# Substitutions in a nanobody designed against MraZ

The target is the transcriptional regulator MraZ from Paracoccaceae: MARSFVGSFDQVVDGKGRVSIPAAFRRVIEQGDSERKDGEKPTVYIAYGEPGRAYLEGYSADGLAELQAQVNDLPYDFDGREAMEDLYFTNVMEAQLDDTGRIVLTQVLRDKIGLHDKAMFVAKGSRFEIWEPETYTVQRGNRTRDYLQAKGPNFNPRALLAAAVRAK

The starting design is a 118-residue nanobody (VHH): QVQLQESGGGLVQAGGSLRLSCAASGTTISKYIMGWYRQAPGKERELVAGIFRRGATIYADSVKSRFTISRDNAKNTVYLQMNSLKPEDTAVYYCAAYERGEGLTEYWGQGTQVTVSS

Folding the sequences together gives this model.
């Protein structure tokens, strides 16, 4: 099984839009690039989403291909198929890591999510997200605590895993 | 110690306006990311508006063009101007301050009730 992305990291974005991929994430990208030839630099795929979305998603080549296979398996007349195609085929930028593990985020993508001199990398298992750190703080920073507080002090979050298996 | 105190809530007719204030003590608000959140009965707390340390703002889609967040550093106060109020804006509104560092430091006010009658 492919490695998962784990952790969150703040990284500096330089004046040309270069940003280091966290070392832990680089290993996942490298392992998940199974068709990469010897001597080729690893590739990360940046799904930048709908126009109003305030973050970018990052995928390894193999991780994106797995998601794309699921989209391809949708019935041809499935409601929402075109939106899924836009999100995961059309609105995707291919980026190679340079010799020091950096990628270039275009000015358009930096403006889209409001990046200046810092980017926050947030792992989500099979993918990661790139955020402007203050945007992340106000939109996402307390969601887990709020969820758990609503469940009550005796709630064990791991019980959700058992419930999900039963629901299929 | 940092304390946040909201004020300006109340009952208002649909289409009306209110201005909420969040006065801070024990700190200088310019060093924090500030946000307004709201929670209606039976619903999750949601972001309404944020103002960042360098002055950039962000809004929930449901309130864009109707609400305006602003900051007065001299009065150590953050405001939420709410125009064209709708019954679905009825909620308790909370002020929050955030400081990012090795972890997330956060402070919350007690909330102020806004009720919009139809």
């Amino acid at each position: 099984m492919a490695r998962s992305f784990v952790g969150s990291f703040d990284q500096v974005v330089d004046g040309k839009g270069r940003v280091s991929i966290p070392a832990a994430f680089r290993r996942v990208i490298e392992q998940g690039d199974s068709e990469r030839k010897d001597g080729e630099k690893p590739t990360v795929y940046i799904a930048y989403g709908e126009p109003g979305r305030a973050y970018l998603e990052g995928y390894s080549a193999d991780g994106l291909a797995e998601l794309q296979a699921q989209v391809n398996d949708l019935p041809y007349d499935f409601d929402g198929r075109e939106a899924m195609e836009d999100l995961y085929f059309t609105n995707v930028m291919e980026a190679q890591l340079d010799d020091t593990g950096r990628i270039v985020l275009t000015q358009v993508l930096r403006d889209k999510i409001g990046l200046h001199d810092k980017a926050m990398f947030v792992a989500k298992g099979s993918r990661f997200e790139i955020w402007e750190p203050e945007t992340y703080t106000v939109q996402r920073g307390n969601r887990t605590r709020d969820y758990l507080q609503a469940k009550g002090p005796n709630f064990n979050p791991r019980a959700l895993l058992a419930a999900a298996v039963r629901a299929k | 110690q940092v304390q946040l105190q909201e004020s300006g809530g109340g009952l208002v007719q649909a289409g009306g306006s209110l201005r909420l204030s969040c006065a801070a003590s024990g700190t200088t608000i310019s060093k924090y990311i500030m946000g307004w959140y709201r929670q209606a009965p039976g619903k999750e707390r949601e972001l309404v508006a944020g103002i960042f340390r360098r002055g950039a703002t962000i809004y929930a889609d449901s309130v864009k063009s109707r609400f305006t967040i602003s900051r007065d550093n001299a009065k150590n106060t953050v405001y939420l101007q709410m125009n064209s109020l709708k019954p679905e804006d009825t909620a308790v509104y909370y002020c929050a301050a955030y400081e990012r560092g090795e972890g997330l430091t956060e402070y919350w006010g007690q909330g102020t009730q806004v009720t919009v009658s139809s």

Numbering is sequential along each chain and follows no antibody scheme. All structures and binding outcomes here are computed, with no affinity measurement behind them.

The site centres on a largely helical stretch of MraZ from Pro133 to Asp146, with Asp10 and Met120 contributed by strands. It offers acidic side chains at Asp10 and Glu134, packing surface around Thr137, Val138 and Gly141, and polar partners at Asn142 and Arg145. The nanobody meets it with all three CDR loops and with framework residues Tyr37, Arg45 and Leu47. Each step modifies the best design so far, called the reference, and is compared with it.

## Step 1: T28I, R54N and E106D

As far as binding MraZ goes, T28I, R54N and E106D together are predicted to be beneficial. Position 28 in CDR1 has no steady target contact as either threonine or isoleucine. In CDR2, Arg54 has none either, while Asn54 just grazes the target's His116. In CDR3, Glu106 forms a salt bridge with the target's Arg145 and a hydrogen bond to Asn142, and the shorter Asp106 keeps only the salt bridge.

These contacts do not explain the gain, and this step alone cannot assign it to one substitution. All three are carried forward in the new reference.

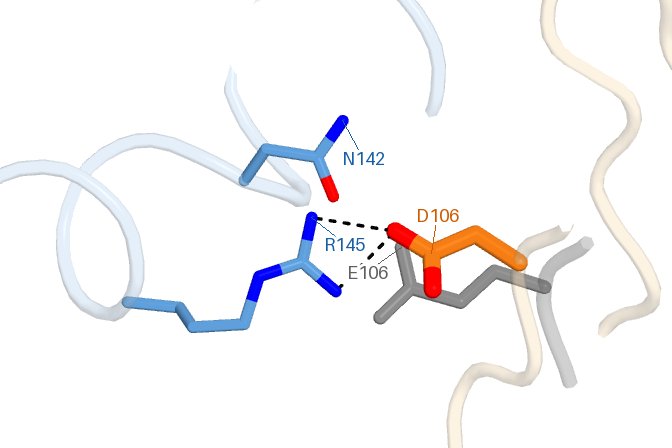
E106D beside target residues Asn142 and Arg145, with the old side chain in gray, the new one in orange and the target's residues in blue. The close-ups each come from a single predicted structure, whose polar contacts are dashed; a bond that most other predictions lack is treated as absent in the text.

## Step 2: I33A

Once I33A is made, the predicted interaction is severely undermined. Ile33 in CDR1 rests against the target's Glu134 and Thr137, whereas the alanine variant has no reliable bound pose. A methyl group probably cannot fill the space that isoleucine occupies against the helix. The reference keeps Ile33.

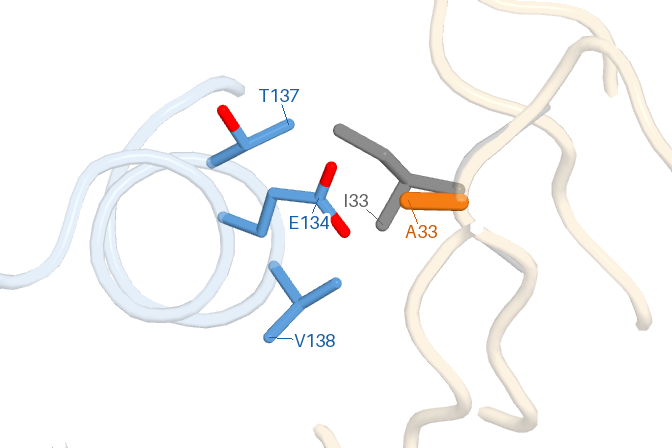
I33A, overlaid on the reference pose, with target residues Glu134, Thr137 and Val138.

## Step 3: I33L, Y98F and R100G

Versus the reference, the variant with I33L, Y98F and R100G is predicted to be a far weaker binder. Leucine changes the branching of the side chain that lies against the target's Glu134 and Thr137. In CDR3, Tyr98 packs against Thr137 and Val138 and hydrogen-bonds to Asn142; phenylalanine keeps its ring but lacks the hydroxyl. Glycine removes the Arg100 side chain, which forms a salt bridge with the target's Asp10 and a hydrogen bond to Thr137.

The variant cannot be placed with confidence, and the three effects cannot be separated. None of the substitutions is kept.

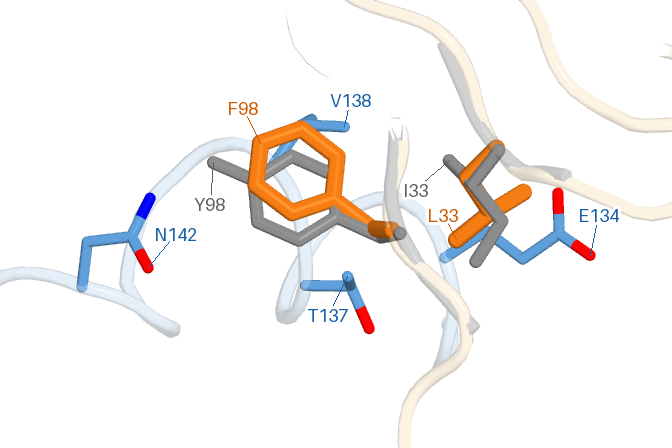
Y98F and I33L, overlaid on the reference pose, with target residues Glu134, Thr137, Val138 and Asn142.

## Step 4: D106E

For binding to MraZ, D106E is computed to be strongly detrimental. Both acids form the salt bridge with the target's Arg145, but with glutamate in place, the binder's Arg100 loses its hydrogen bond to Thr137. The extra methylene may shift how CDR3 sits, so that the loop keeps one interaction at the cost of another.

This reversal isolates one part of step 1: with Ile28 and Asn54 present, the prediction clearly prefers aspartate. Asp106 stays.

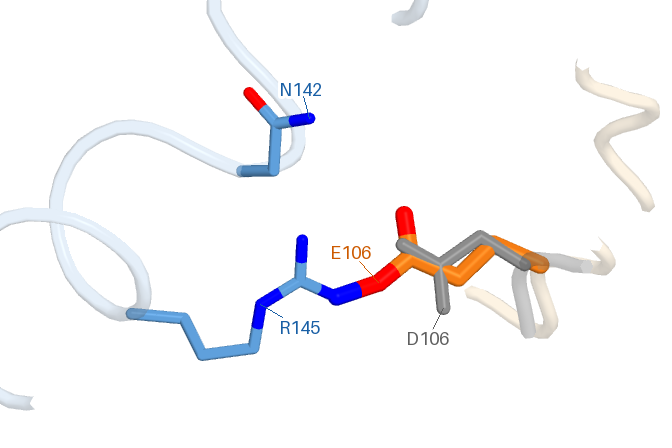
D106E with target residues Asn142 and Arg145.

## Step 5: R100L

With R100L in place, the modelled interaction is greatly weakened. Leucine offers hydrophobic bulk, but it can neither pair with the target's Asp10 nor hydrogen-bond to Thr137, and no dependable pose emerges. This single substitution suggests that CDR3 relies on the long reach and charged tip of Arg100, which is retained.

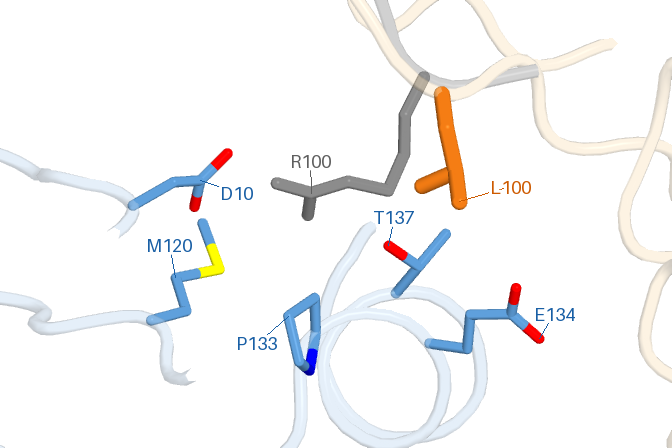
R100L with target residues Asp10, Met120, Pro133, Glu134 and Thr137.

## Step 6: L104A

Compared with the reference, the L104A variant is expected to be the weaker binder. Leu104 in CDR3 covers the target's Thr137 and Gly141, while Ala104 makes no lasting contact. Glycine has no side chain and leaves an open patch on the target, which leucine is probably long enough to cover and alanine is not. The loss is clear, though smaller than with alanine at position 33, and Leu104 stays.

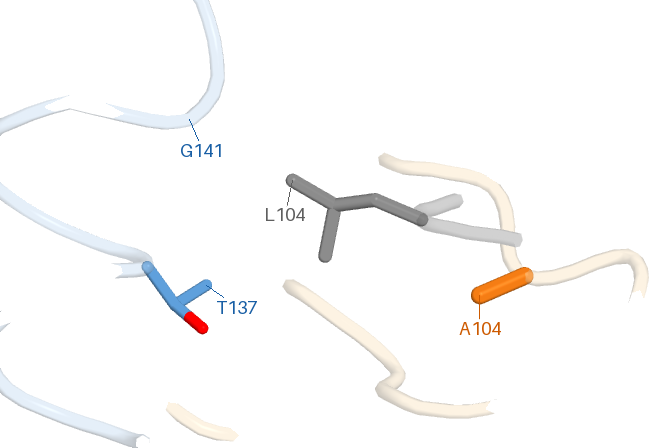
L104A with target residues Thr137 and Gly141.

## Step 7: I58E

As far as binding goes, I58E is predicted to be highly detrimental. In the reference, Ile58 of CDR2 only brushes the target's Thr135, Val138 and Gln139, yet the glutamate variant has no convincing pose. Losing such light contacts hardly explains so large a drop. One possibility is that a carboxylate is costly to bring near this uncharged surface, where no positive partner compensates for the water it gives up. Ile58 is kept.

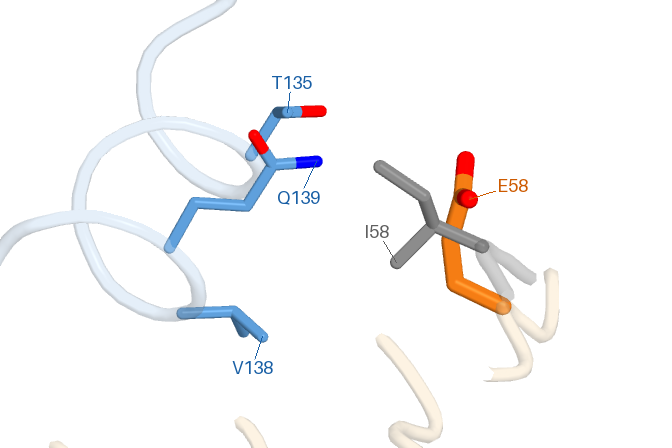
I58E with target residues Thr135, Val138 and Gln139.

## Step 8: I58M, Y98N and R100L

Once I58M, Y98N and R100L are made, the computed interaction is badly undermined, and the binder's position becomes uncertain. Methionine keeps position 58 nonpolar. Asparagine removes the Tyr98 ring that lies against the target's Thr137 and Val138, and leucine again removes the Arg100 link to Asp10. Since R100L causes a large drop by itself, the result says little about the other two substitutions. The reference is unchanged.

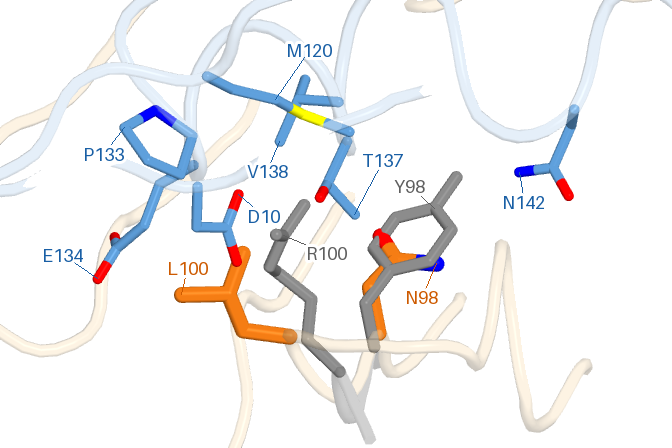
Y98N and R100L with target residues Asp10, Met120, Pro133, Glu134, Thr137, Val138 and Asn142.

## Step 9: R100N

Versus the reference, the R100N variant is predicted to bind far more weakly. Asparagine can donate hydrogen bonds, but it is short and neutral, and no well-defined pose replaces the one in which Arg100 engages the target's Asp10 and Thr137. Taken with R100L, this suggests that neither bulk nor polarity alone can stand in for arginine's length and charge. Arg100 remains.

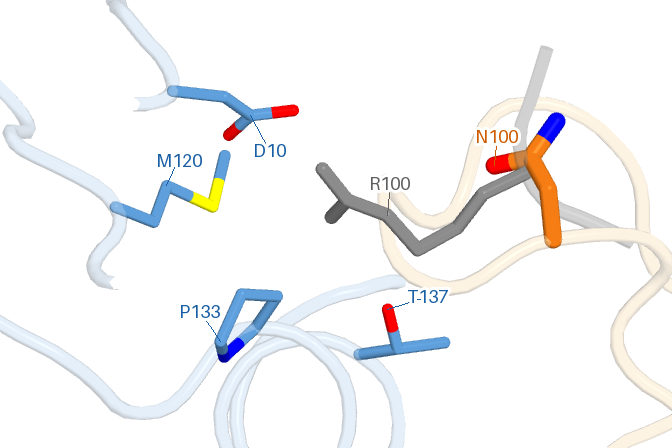
R100N with target residues Asp10, Met120, Pro133 and Thr137.

## Step 10: Y98L, R100S and G103D

For binding to the target, the combination of Y98L, R100S and G103D is modelled as strongly detrimental, leaving no trustworthy pose. All three lie in CDR3. Leucine lacks Tyr98's flat ring and its ability to hydrogen-bond to the target's Asn142, and serine cannot form a salt bridge with Asp10. Gly103 has no steady target contact, though aspartate there could restrict the loop's backbone. Losing Arg100 may be enough to explain the result, but the causes are not separated. The set is discarded.

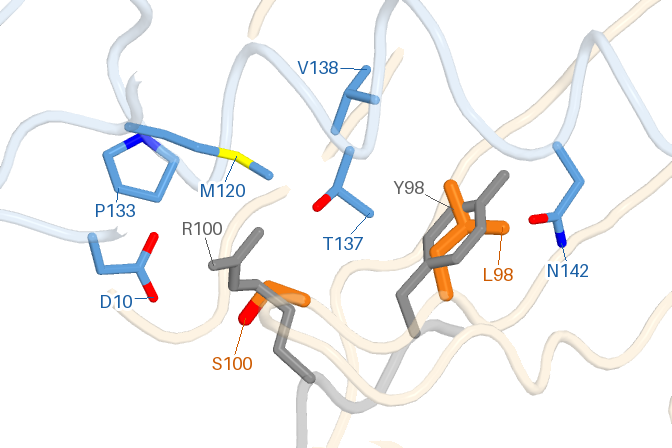
Y98L and R100S with target residues Asp10, Met120, Pro133, Thr137, Val138 and Asn142.

## Step 11: Y98P, L104R and D106F

After Y98P, L104R and D106F, the predicted interaction is severely weakened. Proline removes the Tyr98 ring and constrains the CDR3 backbone. Arginine puts a charge where Leu104 covers the target's Thr137 and Gly141, and phenylalanine cannot keep the Asp106 salt bridge to Arg145.

No reliable pose is found even though Arg100 is present, so that residue appears insufficient without the rest of the loop. The individual costs are unknown, and none of the three is carried forward.

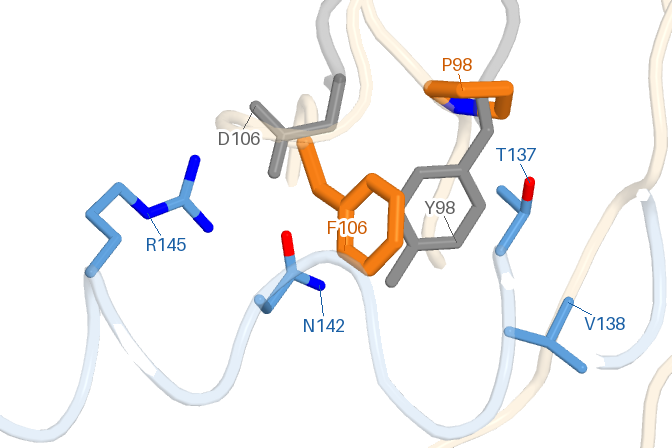
Y98P and D106F, overlaid on the reference pose, with target residues Thr137, Val138, Asn142 and Arg145.

## Step 12: F52L

Set against the reference, the F52L variant is predicted to be the stronger binder. Phe52 in CDR2 lies against the target's Glu134, Thr135 and Val138, whereas Leu52 touches only Glu134. Other binder residues gain contacts: Arg53 now packs against Glu134, Tyr98 against Gly141, and Leu104 forms a backbone hydrogen bond with Asn142. Tyr98 gives up its own hydrogen bond to Asn142.

The smaller nonpolar side chain may let the neighbouring loops settle more closely onto the helix, so a residue can contact less of the target while the whole interface improves. This variant becomes the reference.

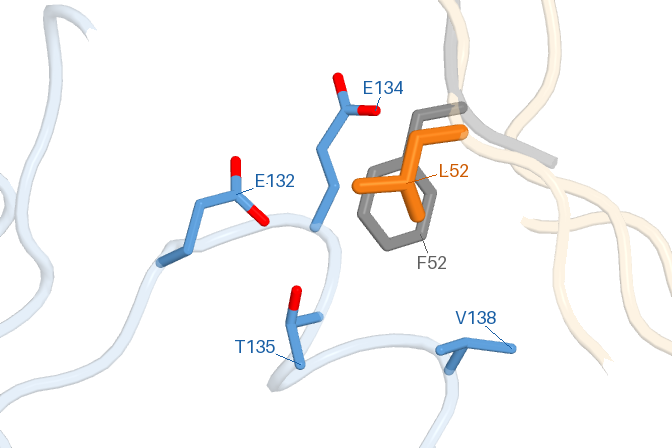
F52L with target residues Glu132, Glu134, Thr135 and Val138.

## Step 13: I33R

As far as binding MraZ goes, I33R is expected to be very detrimental. Arginine might seem a good partner for the target's Glu134, but Ile33 provides close packing against that residue and Thr137, and the arginine variant cannot be positioned reliably. With alanine also faring poorly, this spot seems to need a compact nonpolar side chain of about isoleucine's size. Ile33 stays.

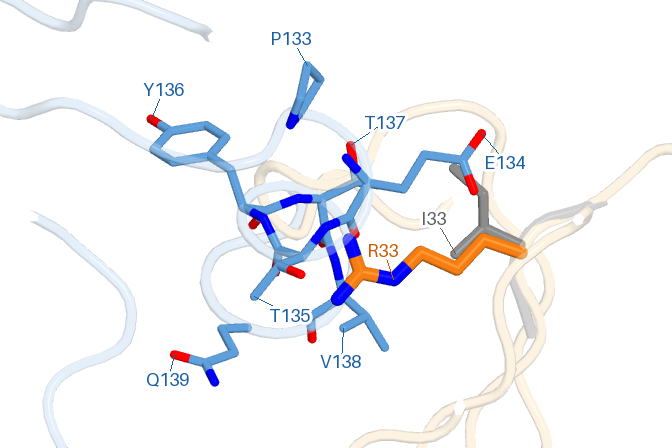
I33R, overlaid on the reference pose, with target residues Pro133 through Gln139, including Glu134 and Thr137.

## Step 14: L52D

Once L52D is made, the modelled interaction is greatly undermined, with no credible pose. Aspartate is branched much like leucine, but it puts a negative charge where Leu52 rests on the target's Glu134, with Glu132 nearby. Charge repulsion and lost nonpolar packing are plausible causes, consistent with both phenylalanine and leucine being accommodated here. Leu52 is retained.

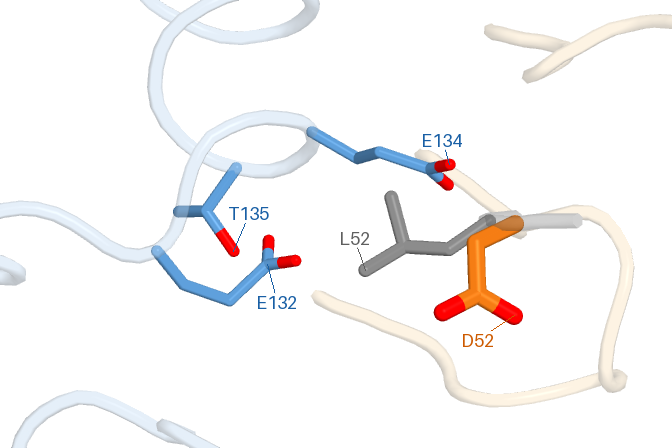
L52D, overlaid on the reference pose, with target residues Glu132, Glu134 and Thr135.

## Step 15: R53Y, R100S and L104R

Versus the reference, the variant with R53Y, R100S and L104R is computed to be a much weaker binder. Tyrosine cannot keep the salt bridge between Arg53 in CDR2 and the target's Glu134, and serine cannot keep the one between Arg100 and Asp10. Arginine replaces Leu104, which now packs against Thr137, Gly141 and Asn142. The pose is unresolved, so the new positive charge does not appear to compensate for those removed. No single substitution can be blamed, and the reference stands.

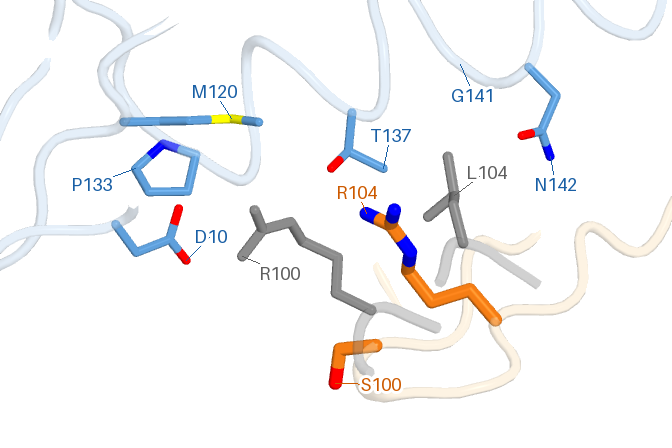
L104R and R100S, overlaid on the reference pose, with target residues Asp10, Met120, Pro133, Thr137, Gly141 and Asn142.

## Step 16: R53L

For binding to MraZ, R53L is predicted to be detrimental. Leu53 keeps the packing and the backbone hydrogen bond that Arg53 has with the target's Glu134, but loses the salt bridge. The binder's Tyr98 also loses its contact with Gly141. The charge pair probably adds to the interaction, while the surviving contacts may explain why the drop is smaller than for leucine at position 100. Arg53 is kept.

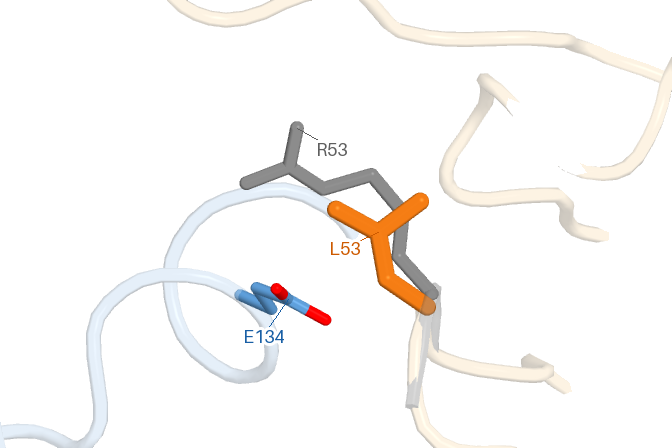
R53L with target residue Glu134.

## The final design

The best design overall comes from step 12 and carries T28I, F52L, R54N and E106D: QVQLQESGGGLVQAGGSLRLSCAASGTIISKYIMGWYRQAPGKERELVAGILRNGATIYADSVKSRFTISRDNAKNTVYLQMNSLKPEDTAVYYCAAYERGEGLTDYWGQGTQVTVSS

It is predicted to bind far better than the starting design, and its interface is modelled with confidence. In this model, Asp106 hydrogen-bonds to the target's Asn142 as well as pairing with Arg145. Framework Arg45, which starts out near the like-charged Arg145 of the target, forms a salt bridge with Asp146.

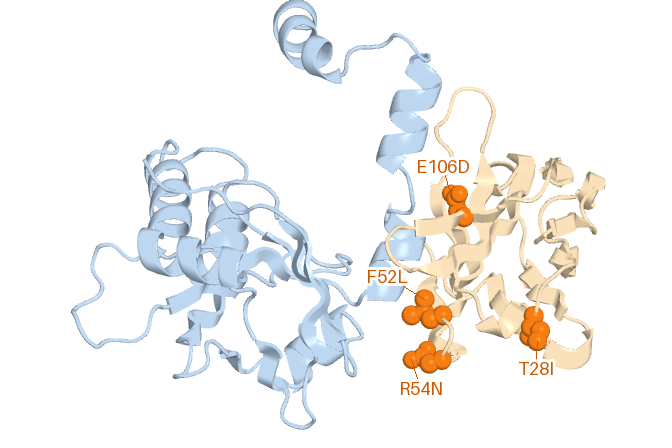
The whole final complex, with MraZ in pale blue, the nanobody in pale orange and the side chains that differ from the start as orange spheres.

## What MraZ wants from a binder

The predictions favor well-fitted nonpolar side chains along the target's helix. These are isoleucine at binder position 33 against Glu134 and Thr137, leucine rather than phenylalanine at 52, isoleucine rather than an acid at 58, and leucine at 104 over Gly141. Tyr98 adds packing against Thr137 and Gly141, though it is never changed alone. Framework Tyr37 and Leu47 cover the target's Val138 and are not varied.

Around this packing, the predictions favor complementary charges of suitable length. Arginine at 100 reaches the target's Asp10 and Thr137, and every variant lacking it fares far worse. Arginine at 53 pairs with Glu134, and aspartate suits Arg145 better than glutamate does at 106. The separate value of Ile28 and Asn54 remains unknown.

The changes to avoid, by these predictions, are removing either of those arginines, shrinking position 33 or 104 to alanine, lengthening the acid at 106, and introducing arginine at 33 or an acid at 52 or 58.